# Mutating a nanobody against orotate phosphoribosyltransferase

The target is orotate phosphoribosyltransferase from *Desulforamulus reducens*.

Target sequence: MNREEIIDIFTKTGAMLSGHFRLTSGKHSNRYFQCAQVLQHPQYTQKLCQELANRFENQGVQTVIGPAMGGILVSYEVARSLGVRSLFTERENGKMSLRRSFSLQPGEKVLVVEDVITTGGSVAEVIEVVKSLGGEVVGVGVLVDRSNGKANLGVRTEALLTVSVETYDPDNCPLCDQGLPAVKPGSRQIT

Starting nanobody, numbered sequentially rather than by an antibody scheme: QVQLVESGGGVVQTGDSLMLSCTVSGHIFGNALPGWFRQTPRKQREFVAAIMSGLGVTIYGNSVKGRFTVSRDNAKNMVYLRMNSLKPEDTAVYFCAVLQFVLRDKDSLKAEFYWGQGTQVTVSS

Predicted starting complex, target first:
């Protein structure tokens, strides 16, 4: 699967839009991103997760794990492609944990996955959960990296897409300078 | 590279209709926002219309809302602007434009504007 095919999936599902958007922060952006729009389609999820899994083939991965909620479907499909089991973590009283009587064996080789990383904080917490249970983190796989390379997770990290977050103050916005109206995603004012 | 070529401009009378066409060469990614802008010699470029990819939503400038319709034909790589009830104030050079994500670094998408050369529309009173 080449990058144009990956981009096409995100675009035709509405997960990635070009435009002029007003964010809740009040800043403007030339993109809007909602990865759940891809994940609702099992056929696209399977294709993307197979591509991600292929990047970790022959690494001895025994288990794939991702944080709820966004990581559950990615973990399942990546694990299916690798032929291994799939787990997920959840927050319990604000703390990332492995629940549901899931367990890891000491030295178990684990791939951590997520749909989107922004700062990488949730993934970093999953890494620490895996280490605390005696597991070995082989790497991290994500569908989209929105950190512009700023998420330093300390392990091999693979992203299908890296998307620079270009945000602007409303008084210094090149999209405003072009005259393109800013819209709020999901607004009734979109015509 | 994406290239945009406008056609269909001309001189018309107040109240007339006119259709502009834009031929897009090169790849159009499904993430593109194609649209139309216009400019007179004394004013900044004014947004006219756009059709948002993925949502099928059209956006219009206040001065043309209700009179102009933007559309696209993906099979022909064409973008259209139907202009009804034309006024002398609509006299301008009309530019086809596309905002789309492109790969500029090995793993990074960037959004870029692409512009056509423009086509003149003159509305006589």
């Amino acid at each position: 699967m080449n990058r144009e095919e990956i981009i096409d999936i995100f675009t035709k599902t509405g997960a990635m839009l070009s435009g002029h958007f007003r964010l809740t922060s009040g800043k403007h952006s030339n993109r809007y991103f909602q990865c759940a729009q891809v994940l609702q389609h099992p056929q696209y999820t399977q294709k993307l997760c197979q591509e991600l899994a292929n990047r970790f083939e022959n690494q001895g991965v025994q288990t794939v794990i991702g944080p709820a909620m966004g990581g559950i479907l990615v973990s399942y499909e990546v694990a299916r492609s690798l032929g291994v089991r799939s787990l997920f973590t959840e927050r319990e009283n604000g703390k990332m944990s492995l629940r549901r009587s899931f367990s890891l064996q000491p030295g178990e080789k684990v791939l951590v996955v997520e749909d989107v990383i922004t700062t990488g904080g949730s993934v970093a917490e999953v890494i620490e959960v895996v280490k605390s249970l005696g597991g070995e983190v082989v790497g991290v796989g994500v569908l989209v990296d929105r950190s512009n390379g700023k998420a330093n997770l300390g392990v091999r990290t693979e992203a299908l897409l890296t998307v620079s977050v270009e945000t602007y103050d409303p008084d210094n916005c090149p999209l405003c300078d072009q005259g393109l109206p800013a819209v709020k995603p999901g607004s009734r004012q979109i015509t | 590279q994406v290239q945009l070529v406008e056609s269909g401009g001309g001189v018309v009378q107040t109240g007339d209709s006119l259709m502009l066409s834009c031929t897009v060469s090169g790849h159009i990614f499904g993430n593109a926002l194609p649209g139309w802008f216009r400019q007179t010699p004394r004013k900044q470029r004014e947004f006219v219309a756009a059709i948002m990819s993925g949502l099928g939503v059209t956006i219009y400038g206040n001065s043309v809302k209700g009179r102009f319709t933007v559309s696209r034909d993906n099979a022909k790589n064409m973008v259209y602007l139907r202009m009804n009830s034309l006024k002398p104030e609509d006299t301008a050079v009309y530019f086809c434009a596309v905002l789309q994500f492109v790969l500029r670094d090995k793993d990074s998408l960037k959004a870029e504007f692409y512009w056509g050369q423009g086509t003149q529309v003159t509305v006589s009173s």

All the structures and binding outcomes here are computed predictions, not measurements.

## I59→L and L103→V

With I59→L in CDR2 and L103→V in CDR3, predicted binding is essentially unchanged. The starting design has no reliable placement on the target. Here L59 rests against the target's V183 and I190, while V103 finds no lasting partner. The starting design remains the baseline.

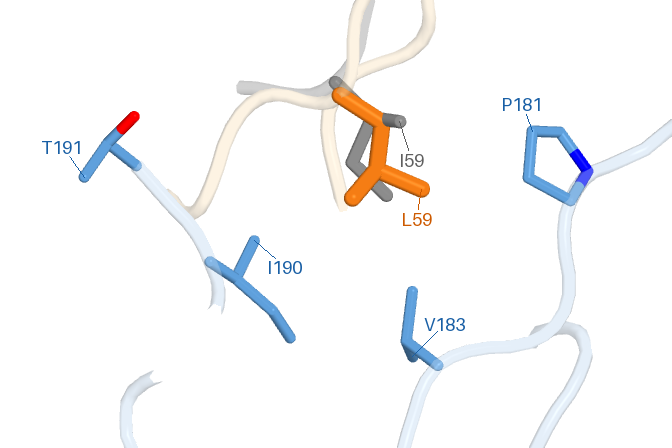
I59→L near target V183 and I190, with the old side chain gray, the new one orange and the target's residues blue. Here and below, any dashes link polar atoms that lie close in one sampled model; the text follows the consensus of the predictions, so the two can differ.

## L99→Q and F101→H

The CDR3 pair L99→Q and F101→H ranks lower. Both trade hydrophobic side chains for polar ones, but neither this variant nor the baseline docks convincingly, so contacts cannot explain the drop.

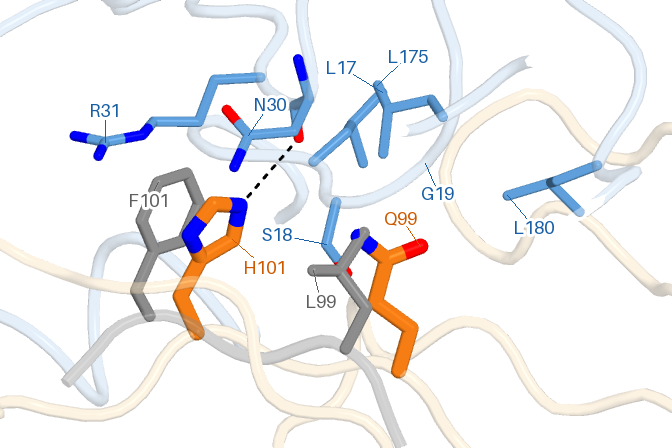
L99→Q and F101→H with target S18, G19, N30 and R31.

## G30→H and S53→R

G30→H in CDR1 and S53→R in CDR2 leave predicted affinity about where it was. Both side chains grow larger, yet the nanobody's position stays uncertain.

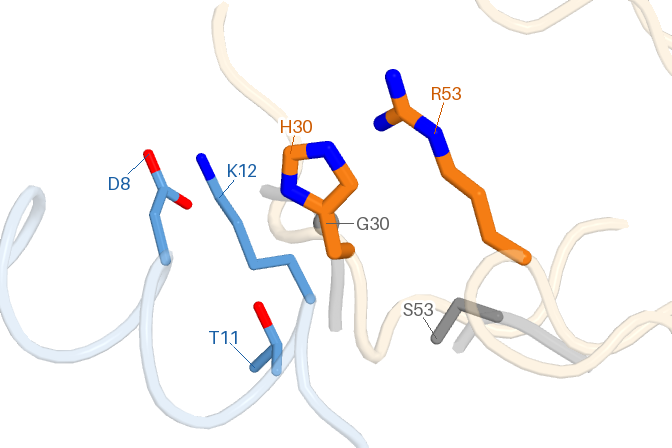
G30→H and S53→R with target D8, T11 and K12.

## L109→K and F113→L

Combining L109→K and F113→L in CDR3 makes little difference to the ranking. The loop gains a positive charge and loses a ring, still without a dependable binding mode.

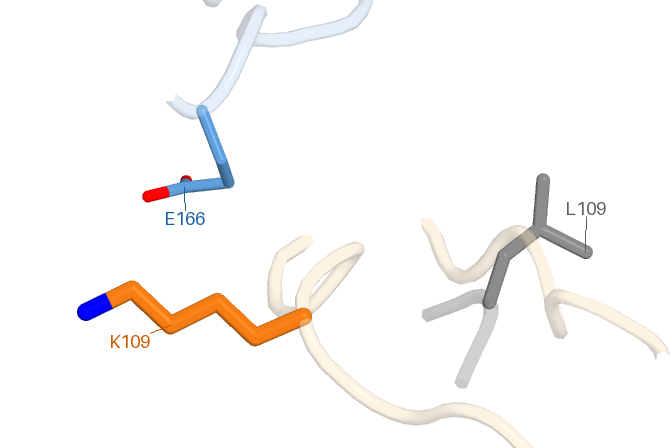
L109→K near target E166, with the old binder laid onto the new pose.

## N31→S and K106→S

N31→S in CDR1 and K106→S in CDR3 rank about level with the baseline. S31 nestles against the target's T11 and L17, and S106 grazes its R3, but the contacts bring no clear advantage. Neither mutation is kept.

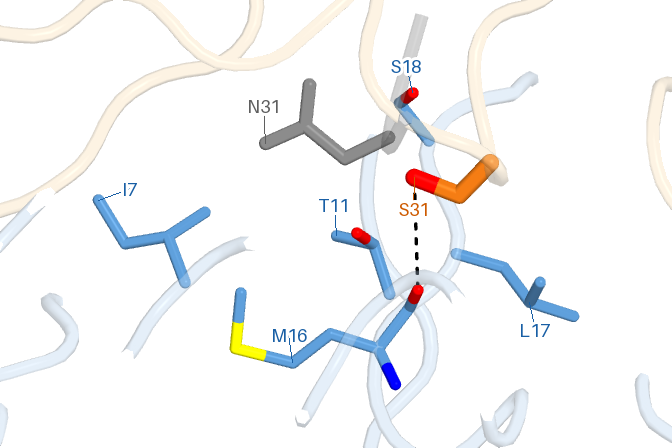
N31→S beside target T11, L17 and S18.

## K106→S and K110→E

When K106→S is paired with K110→E, predicted affinity decreases. CDR3 loses two positive charges and gains a negative one, though without a trustworthy pose the cause is unclear.

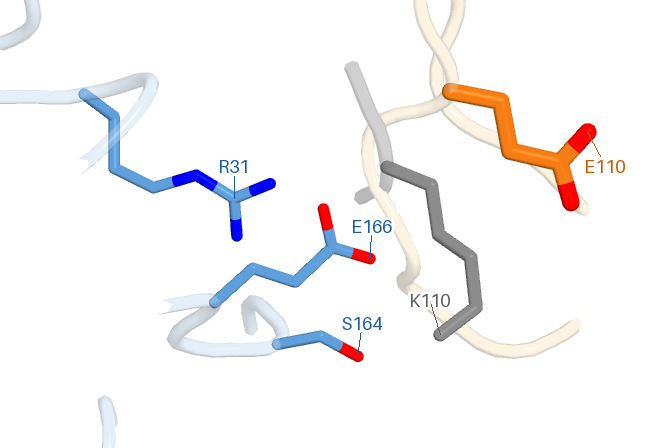
K110→E with target R31, S164 and E166.

## F29→L and A111→N

F29→L in CDR1 with A111→N in CDR3 ranks far higher and becomes the baseline. The nanobody now has a defined position, in which N111 hydrogen-bonds to the target's N30 and leans on its L175. L29 makes no consistent contact. Asparagine's amide, which can bond where alanine's methyl cannot, is the likelier contributor, though the mutations are not tested separately.

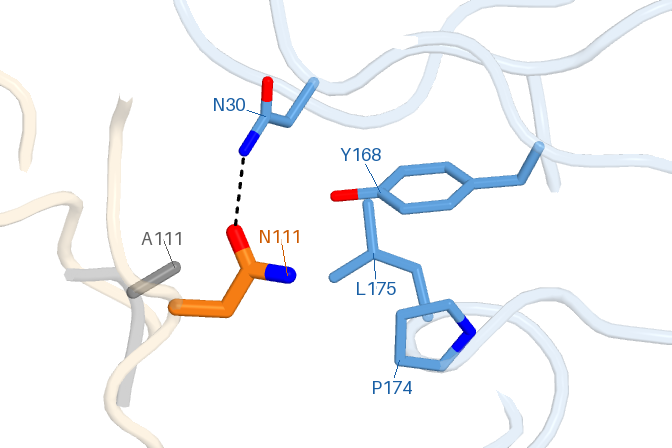
A111→N near target N30 and L175, with the old binder laid onto the new pose.

## M52→S and V57→Y

Predicted binding is sharply reduced by M52→S and V57→Y in CDR2. In the baseline, M52 lies against the target's V183 and V57 against its R188; the variant no longer docks reliably. Serine may be too small and polar to cover V183, or tyrosine too bulky for its place.

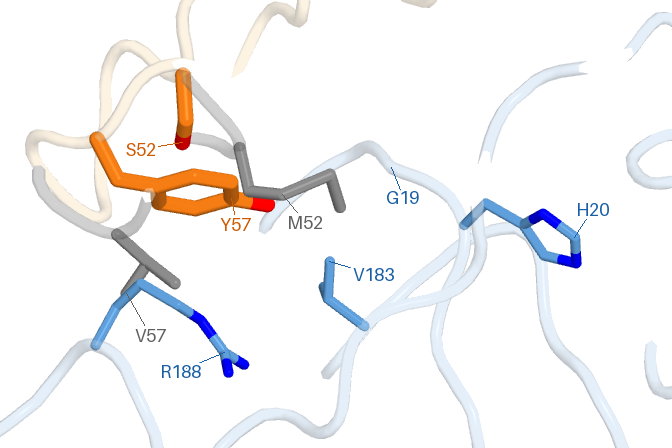
M52→S and V57→Y with target V183 and R188.

## N31→T and L55→Y

The variant carrying N31→T in CDR1 and L55→Y in CDR2 ranks lower. Position 31 swaps a glancing contact with target S18 for packing against T11, and the nanobody's F101 picks up target R31. Position 55 moves from target L17 to G14. Giving up a leucine-to-leucine contact for a glycine, which has no side chain to offer, may be the cost.

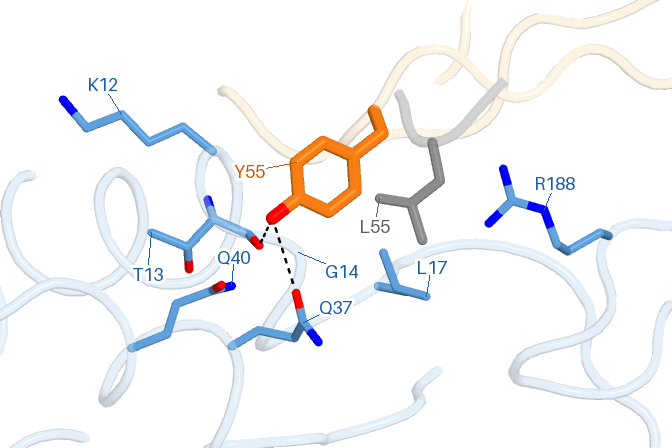
L55→Y near target G14 and L17.

## D107→E and N111→G

With D107→E and N111→G in CDR3, predicted affinity decreases steeply. The baseline's D107 forms a salt bridge with target R3 and bonds through its backbone to target R31, while N111 holds target N30 and L175. The variant has no settled pose. Glutamate preserves the charge, whereas glycine removes the amide and loosens the loop, making position 111 the stronger suspect.

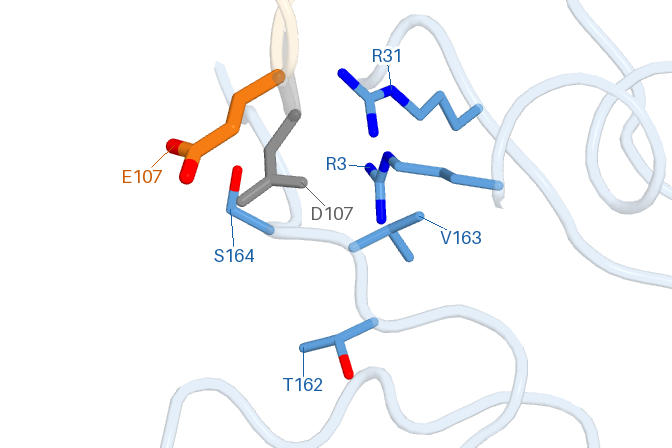
D107→E with target R3 and R31.

## G30→I and N31→S

Predicted binding is improved by G30→I and N31→S in CDR1, and both are carried forward. Where N31 only brushed target S18, S31 hydrogen-bonds to the backbone of T11, fits against T11 and L17, and pairs backbone to backbone with S18. I30 skims the target's T11 to G14 stretch and L17, where glycine had no regular contact.

The pose shifts: the nanobody's L99 reaches target S18 and G19, while F101 leaves G19 and N30. A small serine plausibly lets the backbones approach. Since N31→S gave no gain in an earlier pairing, any benefit seems to depend on the surrounding sequence.

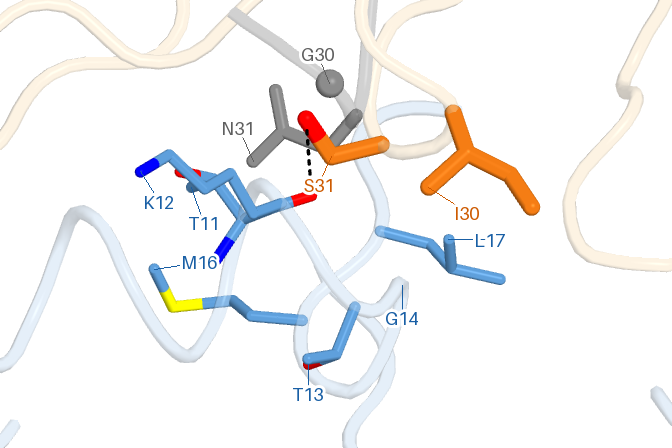
G30→I and N31→S near target T11 to G14 and L17, with the old binder laid onto the new pose.

## S31→E and L33→W

Introducing S31→E and L33→W in CDR1 ranks far lower. E31 loses serine's hydrogen bonds and only grazes target T11. W33 keeps leucine's contact with target L180, adds G19 and bonds to the S18 backbone, but the pose moves and the framework's F47 comes away from target G179 and L180. The larger side chains probably disturb a close fit.

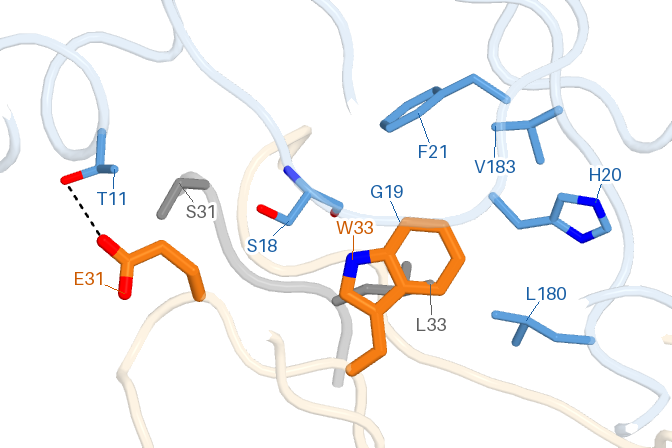
S31→E and L33→W with target T11, S18, G19 and L180.

## S31→N and N111→A

Restoring two starting residues, S31→N and N111→A, greatly reduces predicted binding. N31 still touches target T11 and bonds to S18, but the bonds to their backbones are gone. N111 had hydrogen-bonded to target S18 and the N30 backbone; alanine merely brushes N30. The pose shifts too. Both polar anchors appear weakened, and their shares of the loss cannot be separated.

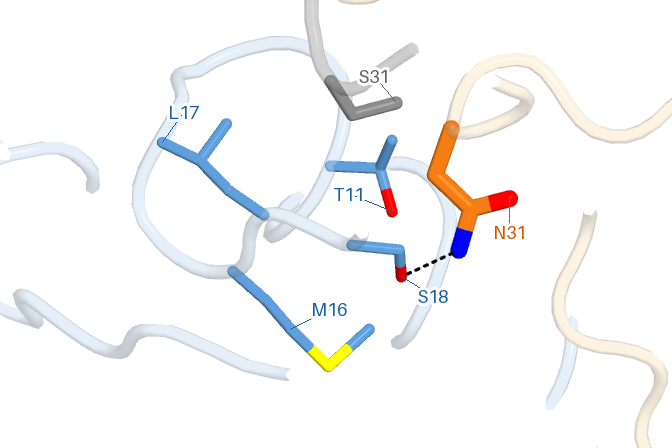
S31→N with target T11, L17 and S18.

## L99→Y and D107→Q

Predicted affinity increases with L99→Y and D107→Q in CDR3, giving a new baseline. Y99 retains leucine's contacts with target S18 and G19 and extends to N30 and L175, suggesting that the ring fills available space. D107 had only slight contact with target R3 after the earlier pose shift, and Q107 now bonds to it through the nanobody's backbone. Nearby, N111 gains a hydrogen bond to target R31, while L109 trades target I7 for R31.

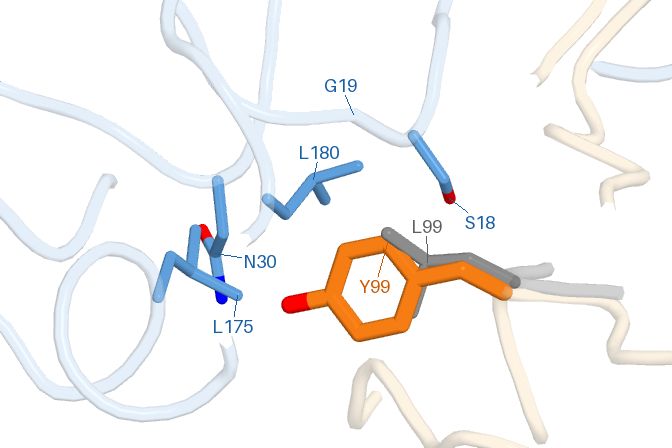
L99→Y among target S18, G19, N30 and L175.

## L29→F and F101→L

L29→F in CDR1 together with F101→L in CDR3 ranks higher, and both mutations join the baseline. The restored F29 lies against target T11 and K12, where leucine hardly reached T11. L101 keeps its backbone hydrogen bond to target S18 but gives up phenylalanine's packing against T11, M16, L17, S18 and R31.

Elsewhere, I30 settles onto target T13, K106 forms a salt bridge with target D8, and Q107 adds a side-chain bond to target R3. Less bulk at 101 may let both loops sit better against the target's first helix, or the ring at 29 may drive the gain.

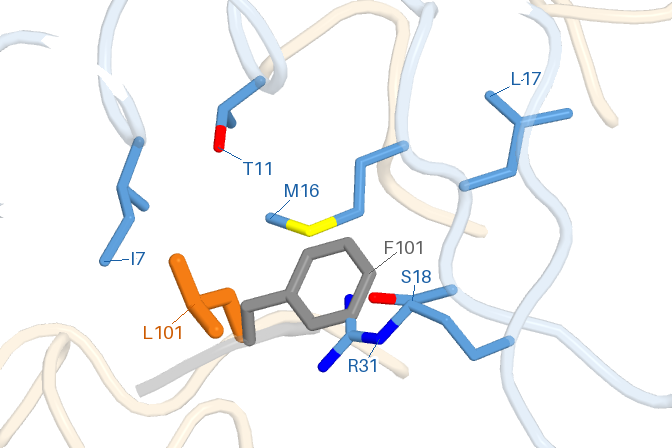
F101→L with target T11, M16, L17, S18 and R31.

## F29→L and S31→Y

Predicted binding falls heavily with F29→L and S31→Y in CDR1. L29 keeps just a light touch on target T11. Y31 contacts target K12, T13 and L17 but loses serine's bonds to T11 and S18. In CDR2, M52 and L55 part from target V183 and Y32, respectively. Leucine at 29 was tolerated in earlier baselines, so the bulky tyrosine is the more likely cause.

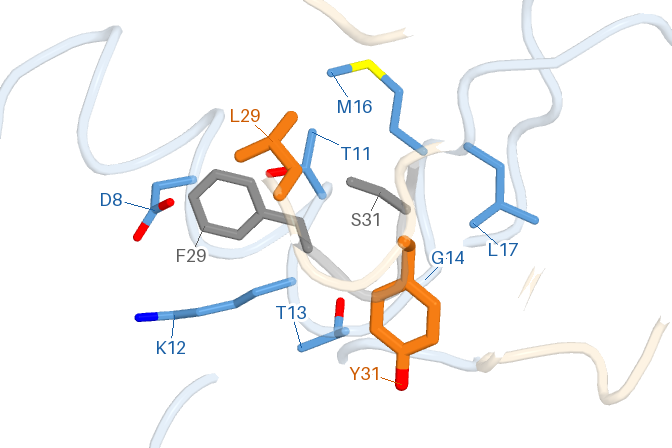
F29→L and S31→Y with target T11, K12, T13 and L17.

## F29→M and S31→W

The pairing of F29→M and S31→W ranks far lower. M29 meets target I7 instead of T11 and K12. W31 still bonds to the T11 backbone and spreads over T11, K12, G14 and L17, yet the backbone pairing with S18 disappears, as does K106's salt bridge to target D8. Broader contact at 31 apparently cannot make up for the disturbed fit.

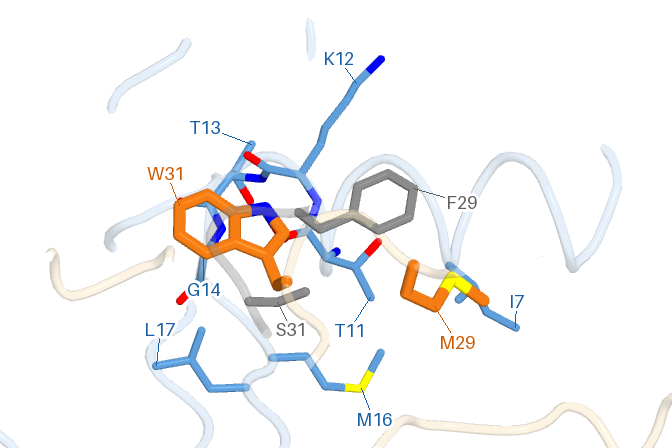
F29→M and S31→W with target I7, T11, K12 and L17.

## T58→M and Q107→E

T58→M in CDR2 and Q107→E in CDR3 leave predicted binding about the same, so the baseline stands. Either residue at 58 only skims target I190. E107 keeps the backbone bond and packing with target R3, but loses glutamine's side-chain bond and forms no salt bridge despite its charge.

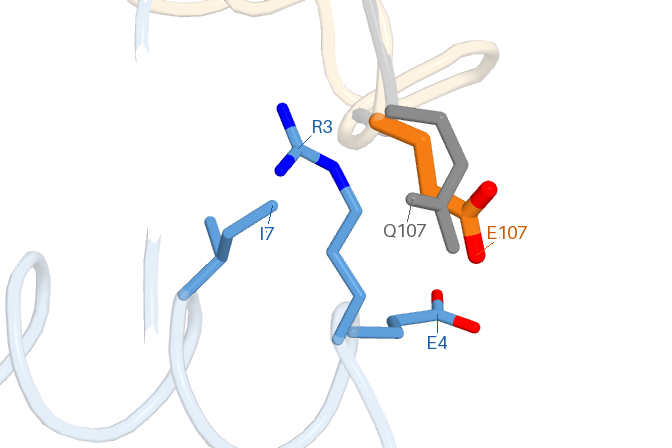
Q107→E near target R3, E4 and I7.

## The final design

The best design is the baseline reached with L29→F and F101→L. It ranks far above the start and has a confidently predicted interface. It carries G30→I, N31→S, L99→Y, F101→L, D107→Q and A111→N, with position 29 back at its original phenylalanine.

Final sequence: QVQLVESGGGVVQTGDSLMLSCTVSGHIFISALPGWFRQTPRKQREFVAAIMSGLGVTIYGNSVKGRFTVSRDNAKNMVYLRMNSLKPEDTAVYFCAVYQLVLRDKQSLKNEFYWGQGTQVTVSS

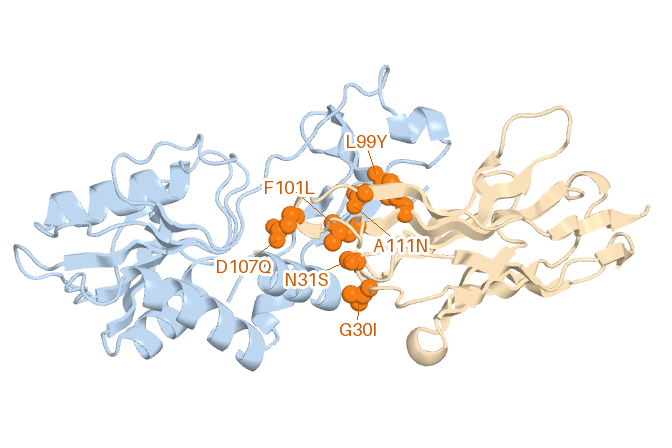
The final complex, with the target pale blue, the binder pale orange and side chains that differ from the start as orange spheres.

## What this target wants from a binder

The predictions favor a close fit along the target's T11 to G19 stretch, supported by hydrogen bonds and hydrophobic contacts on either side. Because the mutations come in pairs, each single-position preference is an inference.

In CDR1, they favor a small serine at 31, bonding to the backbones of target T11 and S18, with F29 and I30 covering T11 to T13. In CDR3, they favor asparagine at 111, whose amide reaches target S18, N30 and R31, and tyrosine at 99, spanning S18 to L175. Leucine suffices at 101, where the backbone supplies the bond to S18. K106 complements target D8, while position 107 holds target R3 without needing a negative charge.

Hydrophobic nanobody residues complete the modelled interface. L33, F47, M52, L55 and I59 cover the target's L180 to P185 loop, L109 meets target I7, M16 and V163, and F113 rests on target L175 and Q178.

The predictions argue against bulky or acidic side chains at 31 and against removing the amide at 111. Variants with serine at 52 or a large aromatic at 33, 55 or 57 also rank lower. Extra contacts from one large residue appear to be worth little when they pull the rest of the interface out of place.